# Antibody Fv variants against a Nudix hydrolase domain protein from Falseniella ignava

The surface covered by the antibody on this Nudix hydrolase domain-containing protein comprised a glutamate-rich helix with an acidic loop beside it, a largely uncharged loop, and strands bearing arginines and a tyrosine. All structures and binding effects described here were computed, not measured.

Target sequence: MDSWMKRLKSYQPQPLGVQRIYAILMPLVQIQDEWHLLFEIRSATISQPGETSFPGGRVDNDETPGQAAIRETCEELLIEPEAIQILGELDSIIDFGRWIHCFVGVLTDFDIENFTANSEVERIFTVPIEFFKTHPPEIHALTRTYDVKRDRFPFDLIPEGQRYPFDALSDYPILFYSLPDERLWGITATFVNRLIQFIYEN

Starting Fv: VH: QVQLKESGPGLVQPSQTLSLTCTVSGFRLRKFEMNWVRQATGRGLEWMGGVWDEDNTDYNSALKSRLTITRDTSKSQVFLKMHSLQSEDTATYYCARIFGDDLYDDYEMAAWGQGTTVTVSS VL: DIQMTQSPASLSASLGETVTIECRASEDISDKLAWYQQKPGKSPQLLIYNAAILFTGVPSRFSGSGSGTQYSLKINSLQSEDVASYFCQHYYDDPFTFGGGTKLELK

The two are predicted to dock like this:
Amino acid sequence: MDSWMKRLKSYQPQPLGVQRIYAILMPLVQIQDEWHLLFEIRSATISQPGETSFPGGRVDNDETPGQAAIRETCEELLIEPEAIQILGELDSIIDFGRWIHCFVGVLTDFDIENFTANSEVERIFTVPIEFFKTHPPEIHALTRTYDVKRDRFPFDLIPEGQRYPFDALSDYPILFYSLPDERLWGITATFVNRLIQFIYEN
Amino acid sequence: QVQLKESGPGLVQPSQTLSLTCTVSGFRLRKFEMNWVRQATGRGLEWMGGVWDEDNTDYNSALKSRLTITRDTSKSQVFLKMHSLQSEDTATYYCARIFGDDLYDDYEMAAWGQGTTVTVSS
Amino acid sequence: DIQMTQSPASLSASLGETVTIECRASEDISDKLAWYQQKPGKSPQLLIYNAAILFTGVPSRFSGSGSGTQYSLKINSLQSEDVASYFCQHYYDDPFTFGGGTKLELK
């Protein structure tokens, strides 16, 4: 048996096309005996300013996604790791070469009234979990297409040539939540929707 | 507060190697691509290249053969090394932080250093 | 490489005038265009990104427009502090080239 055949027997497969691995934390805080999700608003000096997000970032080569979620949360919200209780990992998103791991955790002893955050965070806000149960997201689709002219696609290298049905792609759903004072949409909203489904689907 | 400061030799001789350092504060270097841009006196701006992380660097193809951009996140520093200097390399060298972070590929340069002037003369 | 052609190369105008600076890309850059201001002796500063979006803290008398290969920077009601060089840059594909610049002076 060739050496590569033996290596394949013990190989741990990975998704192809993943260029960057990320981890986020969906933080739960208790306010007046009610569970809230905590969100960040992105700073005016970074990309997507004013957008709603969860703490998170790229996973380093020498850490797990769970460790990255904790580290990023600590660095962004300026809290200690002991203040974070990980409950578990939710479904991930793989999109545009990104693999985004999603963790859910409780922030213990968090003081919403007297917090600080790093320069990447403009402010935070919270939303009761119950709000999302009674206010489902709107879903609006975008059509994805290939830009074969820009990419100079070599149609002569495929049997169908220019007749190949590239435009048979399905629509890409985009989720939107209507919040009183904030905007919540896109990837962040998708993770919220998945958590709400998980909580209320028995 | 976001701050970027370039440092290095003001005067170098032709054929020597240029080494510049950009020291940053007020943000986490690991989250952002950092670029080097140069400007000859009275001339336009030239993008030289950028560094994402240890293994991911982009270079202007005209400079790639003699240019290396690296970083040390633990020291909050970005480095430029360019060998085989010639008189046309006389310029002010800027480091800049992009607008995008590790989630968004937005390459416009939202923060700039004050620049450091390098003169290449015999 | 995508070439950025900027016009005019220099411009003289009076206080309160409206000025327009043009930038043409050699190919479609899909609104991936920034405008920078460089005051004498200073580093460049971001004014506008994605062709038309004002960066934080930039006065509303600055505006950007255009699409595809043609873009413009407009300064309404010129102020003395607007004396500077202005550069466009695309960030659509490597290398991220700059226009040649426009030097703006007061009459």

Numbering is sequential along each chain. In the starting model, basic VH residues of CDR-H1 faced target E72, E75, E76 and E120. CDR-H3 lay along the target's T45–P49 loop and reached Y22, R42 and R58, while VL made peripheral contacts with A44 and R150. Each variant was built on the running best and compared with it, and its changes were kept only if it improved on that design.

## Variant 1

The changes were VH F99→I, D101→N and Y104→R. F99 had rested on the target's T45–P49 loop, D101 had formed a salt bridge with target R42, and Y104 had lain against R42, S47 and Q48. Predicted affinity fell sharply, and the complex could not be modelled reliably. Removing an acid and adding a base near R42 may have turned attraction into repulsion.

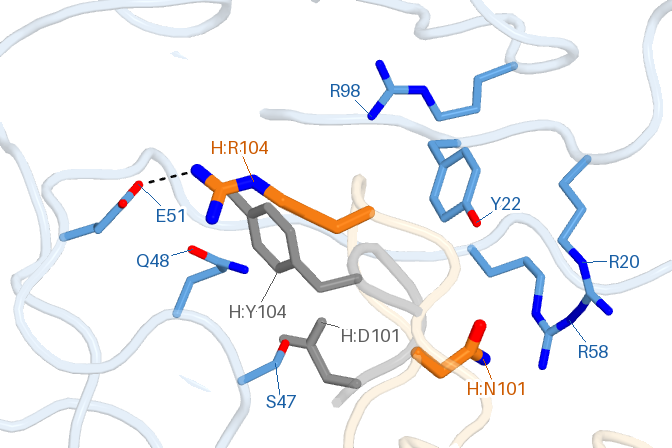
VH Y104→R and D101→N near target S47, Q48 and R58, with old side chains gray, new ones orange and target residues blue. Only one of the repeated predictions is pictured each time, with dashes for its possible hydrogen bonds; the text follows the consensus of the predictions, so the two can differ.

## Variant 2

VH F32→Y altered a contact with target I46, L103→F one with Y22, and Y104→L one with R42, S47 and Q48. This was a much poorer predicted binder, with no dependable placement on the target. Even these fairly conservative changes may have upset a close fit.

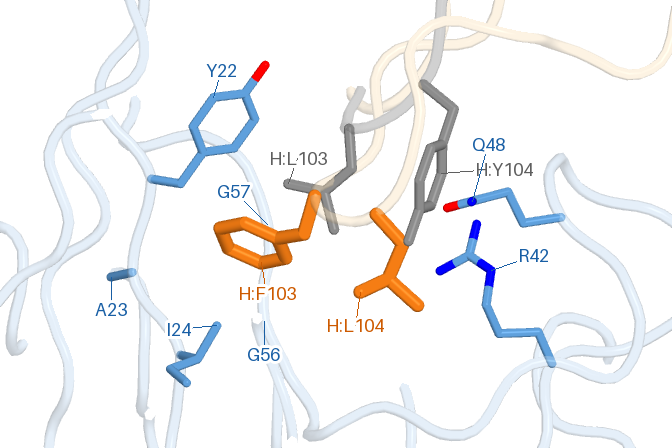
VH L103→F and Y104→L with target Y22, R42 and Q48.

## Variant 3

VH T57→I and D58→N, at CDR-H2 positions without lasting target contacts, accompanied F99→L on the target's T45–P49 loop. Predicted affinity was essentially unchanged, so the starting design remained the running best. The CDR-H2 positions stayed out of contact. L99 lost the ring's wider packing but still touched target I46 and kept the main-chain hydrogen bond to S47, which may have sufficed.

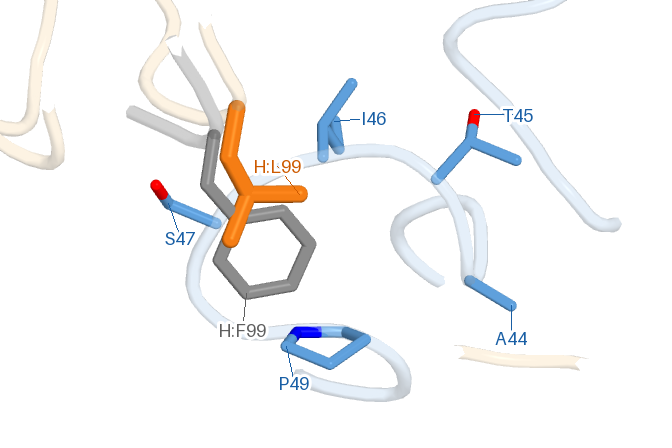
VH F99→L beside target T45, I46, S47 and P49.

## Variant 4

VH F99→L was combined with F32→I and L103→W, at positions that had touched the target loop, I46 and Y22, respectively. The modelled interaction became far weaker, and its geometry was uncertain. Since L99 had been tolerated in variant 3, suspicion fell on the other changes.

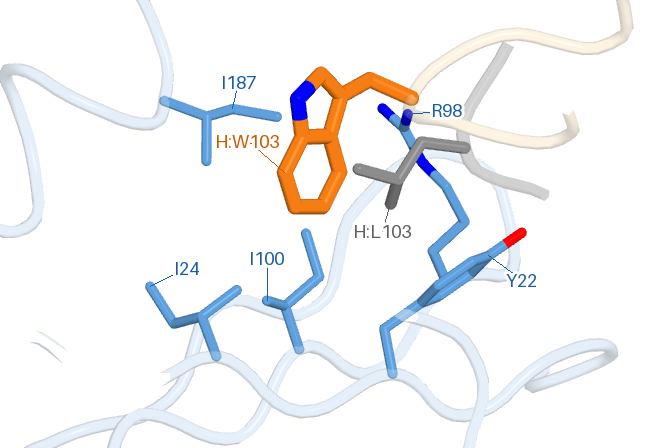
VH L103→W near target Y22, I24 and I100.

## Variant 5

This variant carried VH R28→T, R30→L and D101→K. R28 had formed salt bridges with target E72, E75, E76 and E120, R30 with D60 and E72, and D101 with R42. It was greatly inferior by the score and yielded no trustworthy complex. The acidic patch had lost counter-charges and a lysine now stood where R42's partner had been, both plausible costs.

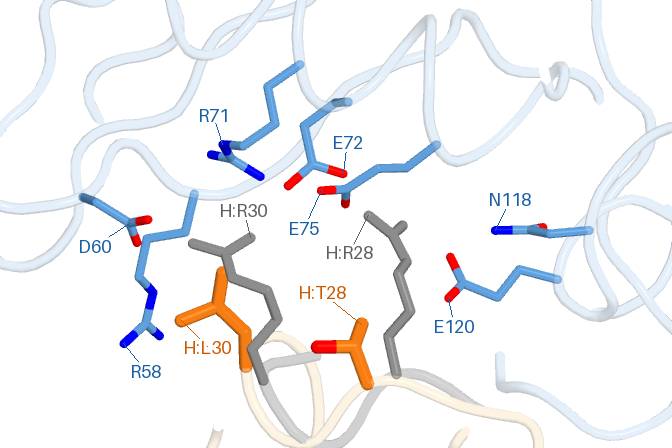
VH R28→T and R30→L, overlaid on the earlier design's pose, near target D60, E72, E75 and E120.

## Variant 6

VH G26→S, R30→Y and R97→L were made together. The G26 backbone had hydrogen-bonded to target S119, R30 had paired with D60 and E72, and R97 had bonded to the T45 backbone. A large drop in predicted affinity followed, with the binding mode unresolved. Tyrosine cannot supply arginine's charge, nor leucine its side-chain hydrogen bonds, and either loss could have mattered.

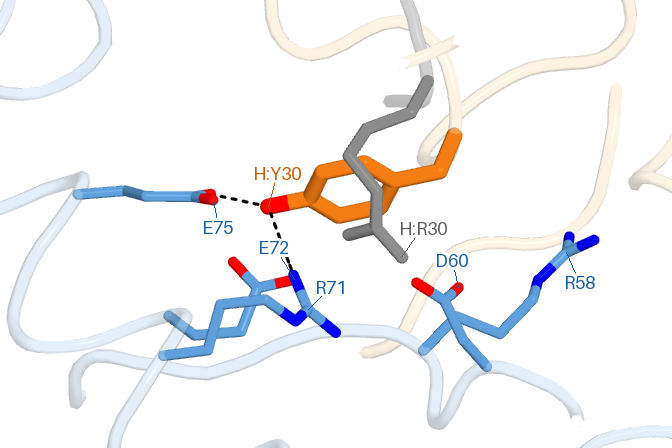
VH R30→Y near target D60, R71, E72 and E75.

## Variant 7

The changes VH F32→V, D101→Q and D106→S affected packing against target I46, the R42 salt bridge and a hydrogen bond to S47, respectively. The result was a far poorer predicted binder that could not be positioned with confidence. Valine's small size and the loss of the acids may have loosened the hold on this stretch of the target.

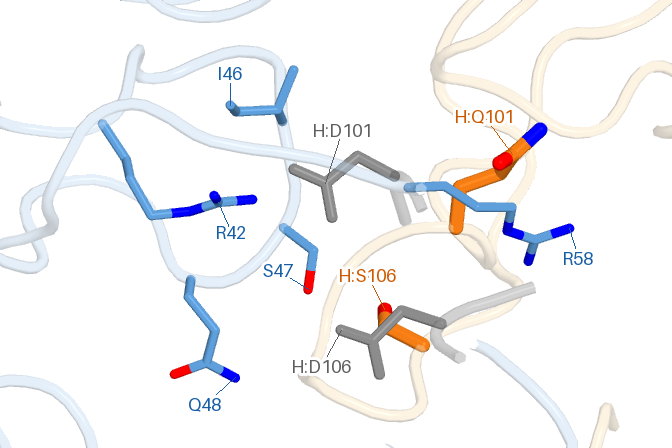
VH D101→Q and D106→S, overlaid on the earlier design's pose, with target R42, I46 and S47.

## Variant 8

VH R28→Y replaced the arginine among the target glutamates, Y104→H the ring against R42, S47 and Q48, and A110→L a residue that only grazed T45. The modelled interaction weakened greatly, and no reliable arrangement emerged. Loss of the R28 charge was a likely contributor, although it was not tested alone.

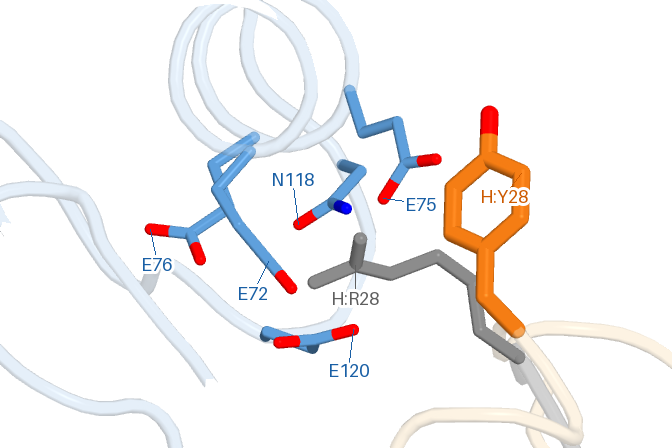
VH R28→Y among target E72, E75, E76 and E120.

## Variant 9

VH G26→S, R28→Q and L103→W involved residues that had contacted target S119, the glutamate cluster and Y22, respectively. By the score, this variant was far inferior.

S26 kept the backbone bond to S119, and W103 extended its packing from target Y22 to I24, G56, G57 and I100. Q28 lay against E75 and E120, with a backbone hydrogen bond to the latter, but formed no salt bridges. VH R30 traded target D60 for E75, VH K31 lost its bond to the G56 backbone, and VH V2 came to touch T45. The added packing apparently did not make up for the lost ionic pairing.

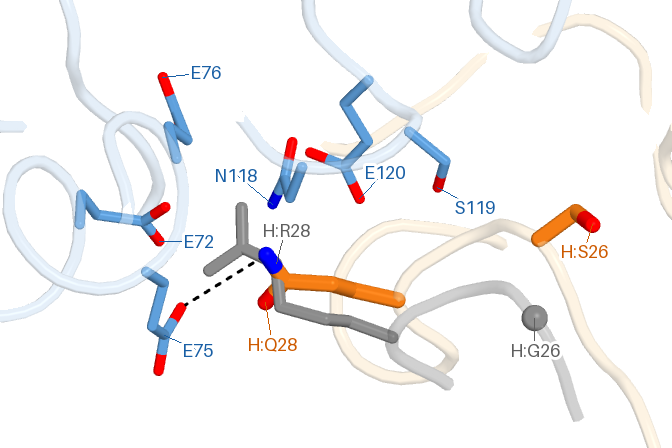
VH R28→Q and G26→S near target E75, S119 and E120.

## Variant 10

The changes were VH D102→S, D105→Y and A110→V. D102 had lain against target Y22, G57 and R58, hydrogen-bonding with Y22 and the R58 backbone; D105 had paired with R20; and A110 had brushed T45. Predicted affinity dropped steeply, leaving the docking ambiguous. Removing acids from a loop facing target arginines may have been responsible.

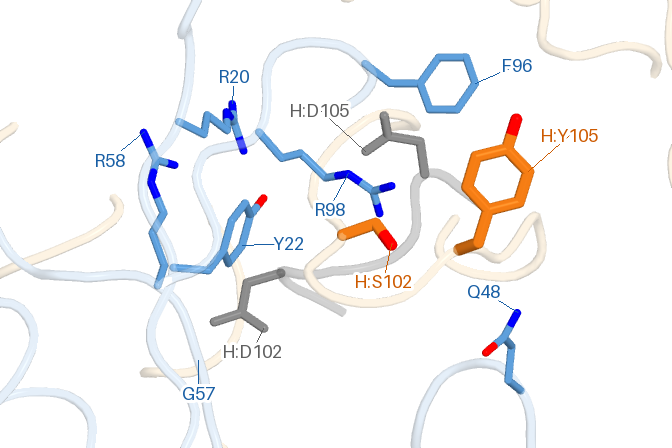
VH D102→S and D105→Y with target R20, Y22 and R58.

## Variant 11

VH F99→R, L103→P and Y104→T replaced CDR-H3 residues that had rested on the target's T45–P49 loop, Y22 and R42/S47/Q48, respectively. The modelled interaction was much weaker and lacked a well-defined structure. Proline may have distorted CDR-H3, and threonine may have been too short to reach R42.

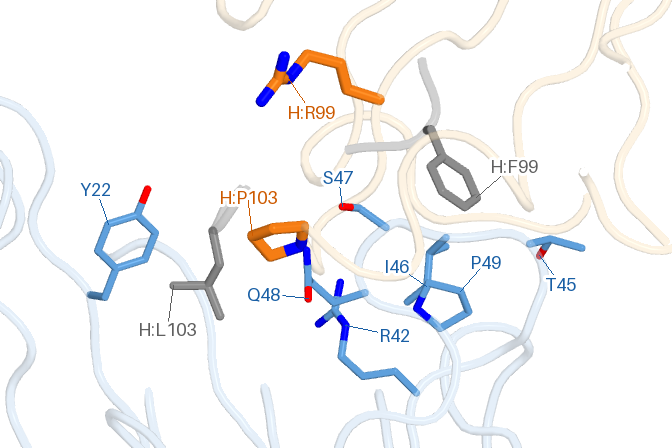
VH F99→R and L103→P, overlaid on the earlier design's pose, near target Y22, I46 and S47.

## Variant 12

VH Y104→I and D106→I changed residues that had both touched target S47, and VL T56→F changed a contact with A44. This variant proved a much poorer predicted binder, with no convincing fit to the target. Isoleucine side chains cannot hydrogen-bond, which probably suited the polar R42, S47 and Q48 surface badly.

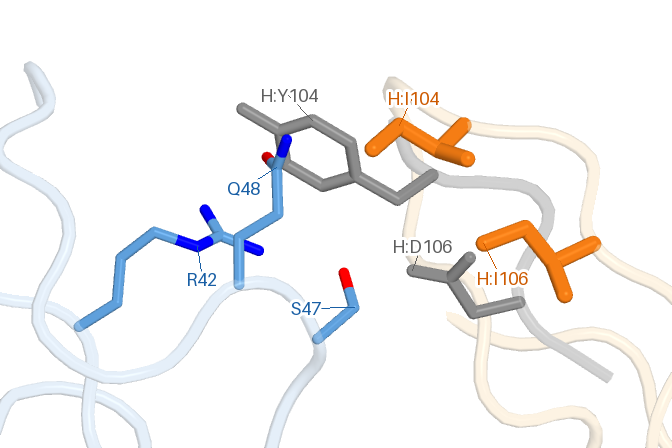
VH Y104→I and D106→I with target R42, S47 and Q48.

## Variant 13

VH F32→L and D101→F, at the contacts with target I46 and R42, were joined by VL Y49→W, at a framework position in marginal contact with target P49. Predicted affinity declined heavily, and the antibody's position was left in doubt. Every variant that had altered F32 or D101 had fared badly, suggesting that both mattered, though neither was changed alone.

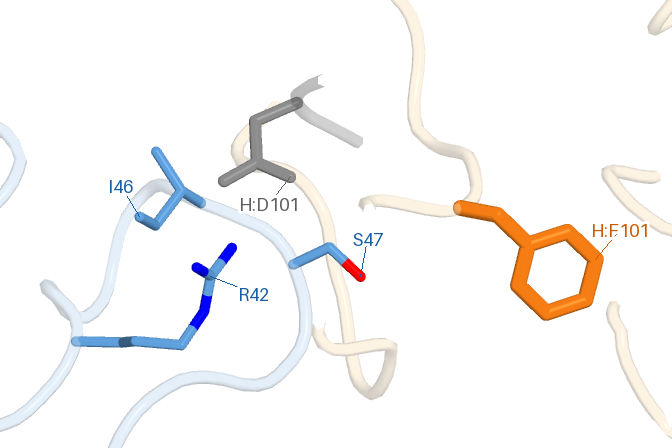
VH D101→F, overlaid on the earlier design's pose, near target R42, I46 and S47.

## Variant 14

The changes were VH I98→A, F99→R and L103→M. I98 had made no persistent target contact, F99 had covered the target's T45–P49 loop, and L103 had touched Y22. The modelled interaction became stronger, and this variant became the running best.

R99 retained I46 packing and the main-chain bond to S47, and added hydrogen bonds to S47 and the I46 backbone. M103 stayed on Y22, and A98 remained out of contact. VH R30 switched from target D60 to E75, while VH K31 lost its salt bridge to E76 and VH R97 its bond to T45. The contacts did not clearly explain the gain; smaller or more flexible side chains may have let CDR-H3 settle better.

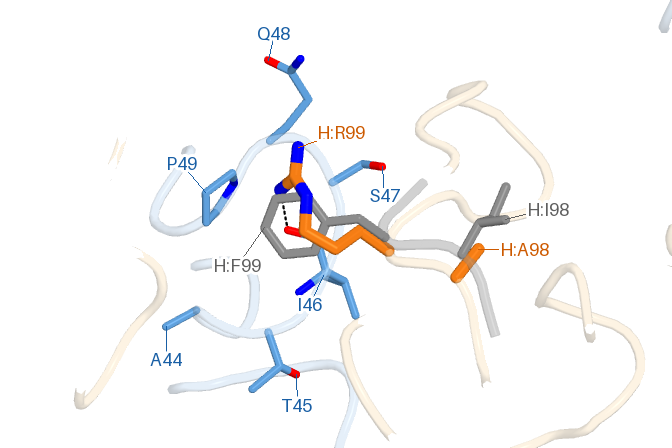
VH F99→R and I98→A beside target T45, I46 and S47.

## Variant 15

On this new background came VH W52→F, R99→F and Y104→H. W52 had just reached target R20, R99 had bonded to I46 and S47, and Y104 had lain against R42, S47 and Q48. Predicted affinity rose, making this the running best, with A98 and M103 retained.

F52 rested against target R58, and H104 hydrogen-bonded to R42 while touching Q48. F99 recovered its broad loop packing, and the VH R30–target D60 and VH R97–target T45 bonds returned. A compact polar ring may have suited R42, although no single change could be credited. The result also suggested that R99 had not been essential in variant 14, and that H104 had not been the main problem in variant 8.

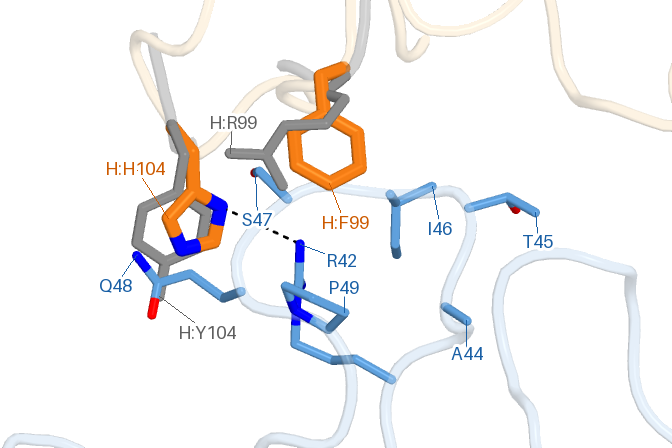
VH R99→F and Y104→H with target R42, I46, Q48 and P49.

## Variant 16

VH F99→R, D106→E and M109→F were introduced next. F99 had covered the target loop, D106 had hydrogen-bonded to S47, and M109 had no regular target contact. The variant was far inferior by the score.

R99 bonded to the I46 and S47 backbone but did not pack against T45 or P49, and VH R97 again lost its bond to T45. E106 touched S47 without a hydrogen bond, while VH H104 gained one there. F109 remained out of contact. As R99 had been tolerated in variant 14, the longer acid or an internal disturbance from F109 seemed the likelier cause.

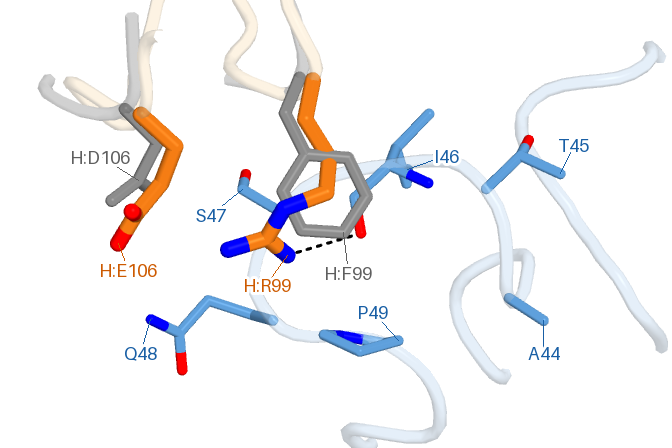
VH F99→R and D106→E beside target I46, S47 and P49.

## Variant 17

The changes were VH R30→I, K31→N and M103→L. R30 had paired with target D60, K31 had paired with E72 and E76 and bonded to the G56 backbone, and M103 had touched Y22 and G57. Predicted affinity fell a long way, and no credible complex was obtained. Leucine had been accommodated in the starting design, so the lost CDR-H1 charges were the more probable explanation.

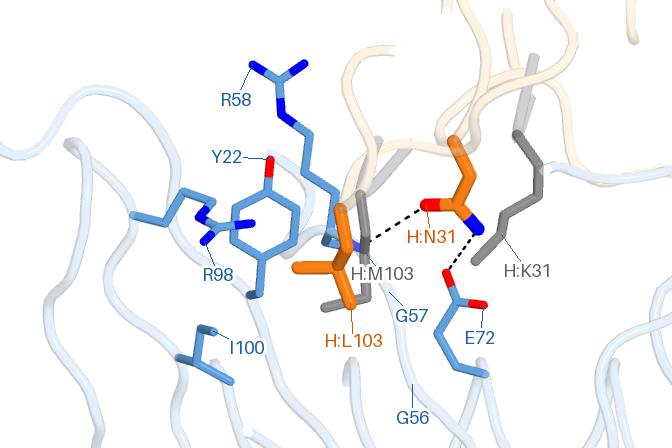
VH K31→N and M103→L with target Y22, G56, G57 and E72.

## The resulting design

Variant 15 was the best overall and a far better predicted binder than the start, with a confidently modelled interface. Its net changes were VH W52→F, I98→A, L103→M and Y104→H.

Final Fv: VH: QVQLKESGPGLVQPSQTLSLTCTVSGFRLRKFEMNWVRQATGRGLEWMGGVFDEDNTDYNSALKSRLTITRDTSKSQVFLKMHSLQSEDTATYYCARAFGDDMHDDYEMAAWGQGTTVTVSS VL: DIQMTQSPASLSASLGETVTIECRASEDISDKLAWYQQKPGKSPQLLIYNAAILFTGVPSRFSGSGSGTQYSLKINSLQSEDVASYFCQHYYDDPFTFGGGTKLELK

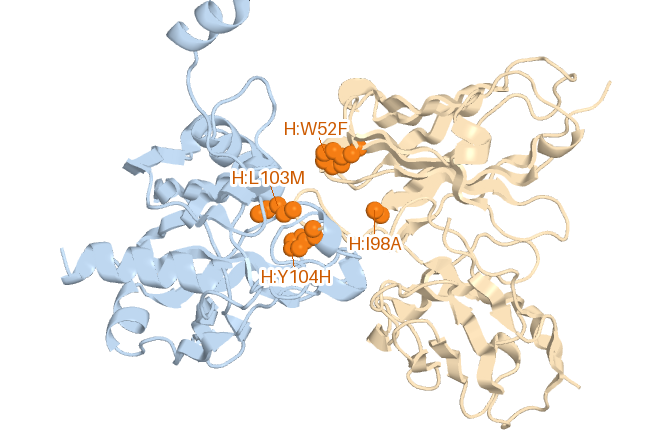
The whole final complex, with the target pale blue, the binder pale orange and side chains differing from the start as orange spheres.

## What the predictions favored

Because changes came in groups, these preferences were inferred. The predictions favored positive charge against the target's acidic patch: VH R28 and K31 at the glutamate cluster, and R30 at D60. Around target R42 and R58 they favored the acids VH D101 and D102, with H104 as a hydrogen-bonding partner for R42 and F52 against R58.

The target's T45–P49 loop was best served by VH F32 on I46, hydrogen bonds from R97 and D106, and a main-chain bond from position 99 to S47. Phenylalanine packed most broadly at 99, although leucine and arginine were tolerated in some combinations. Target Y22 suited a flexible hydrophobic side chain such as VH M103, accompanied by the small A98.

The predictions argued against neutralizing the CDR-H1 bases, replacing VH F32 or the CDR-H3 aspartates, placing aromatics or proline at VH 103, and putting aliphatic side chains at VH 104.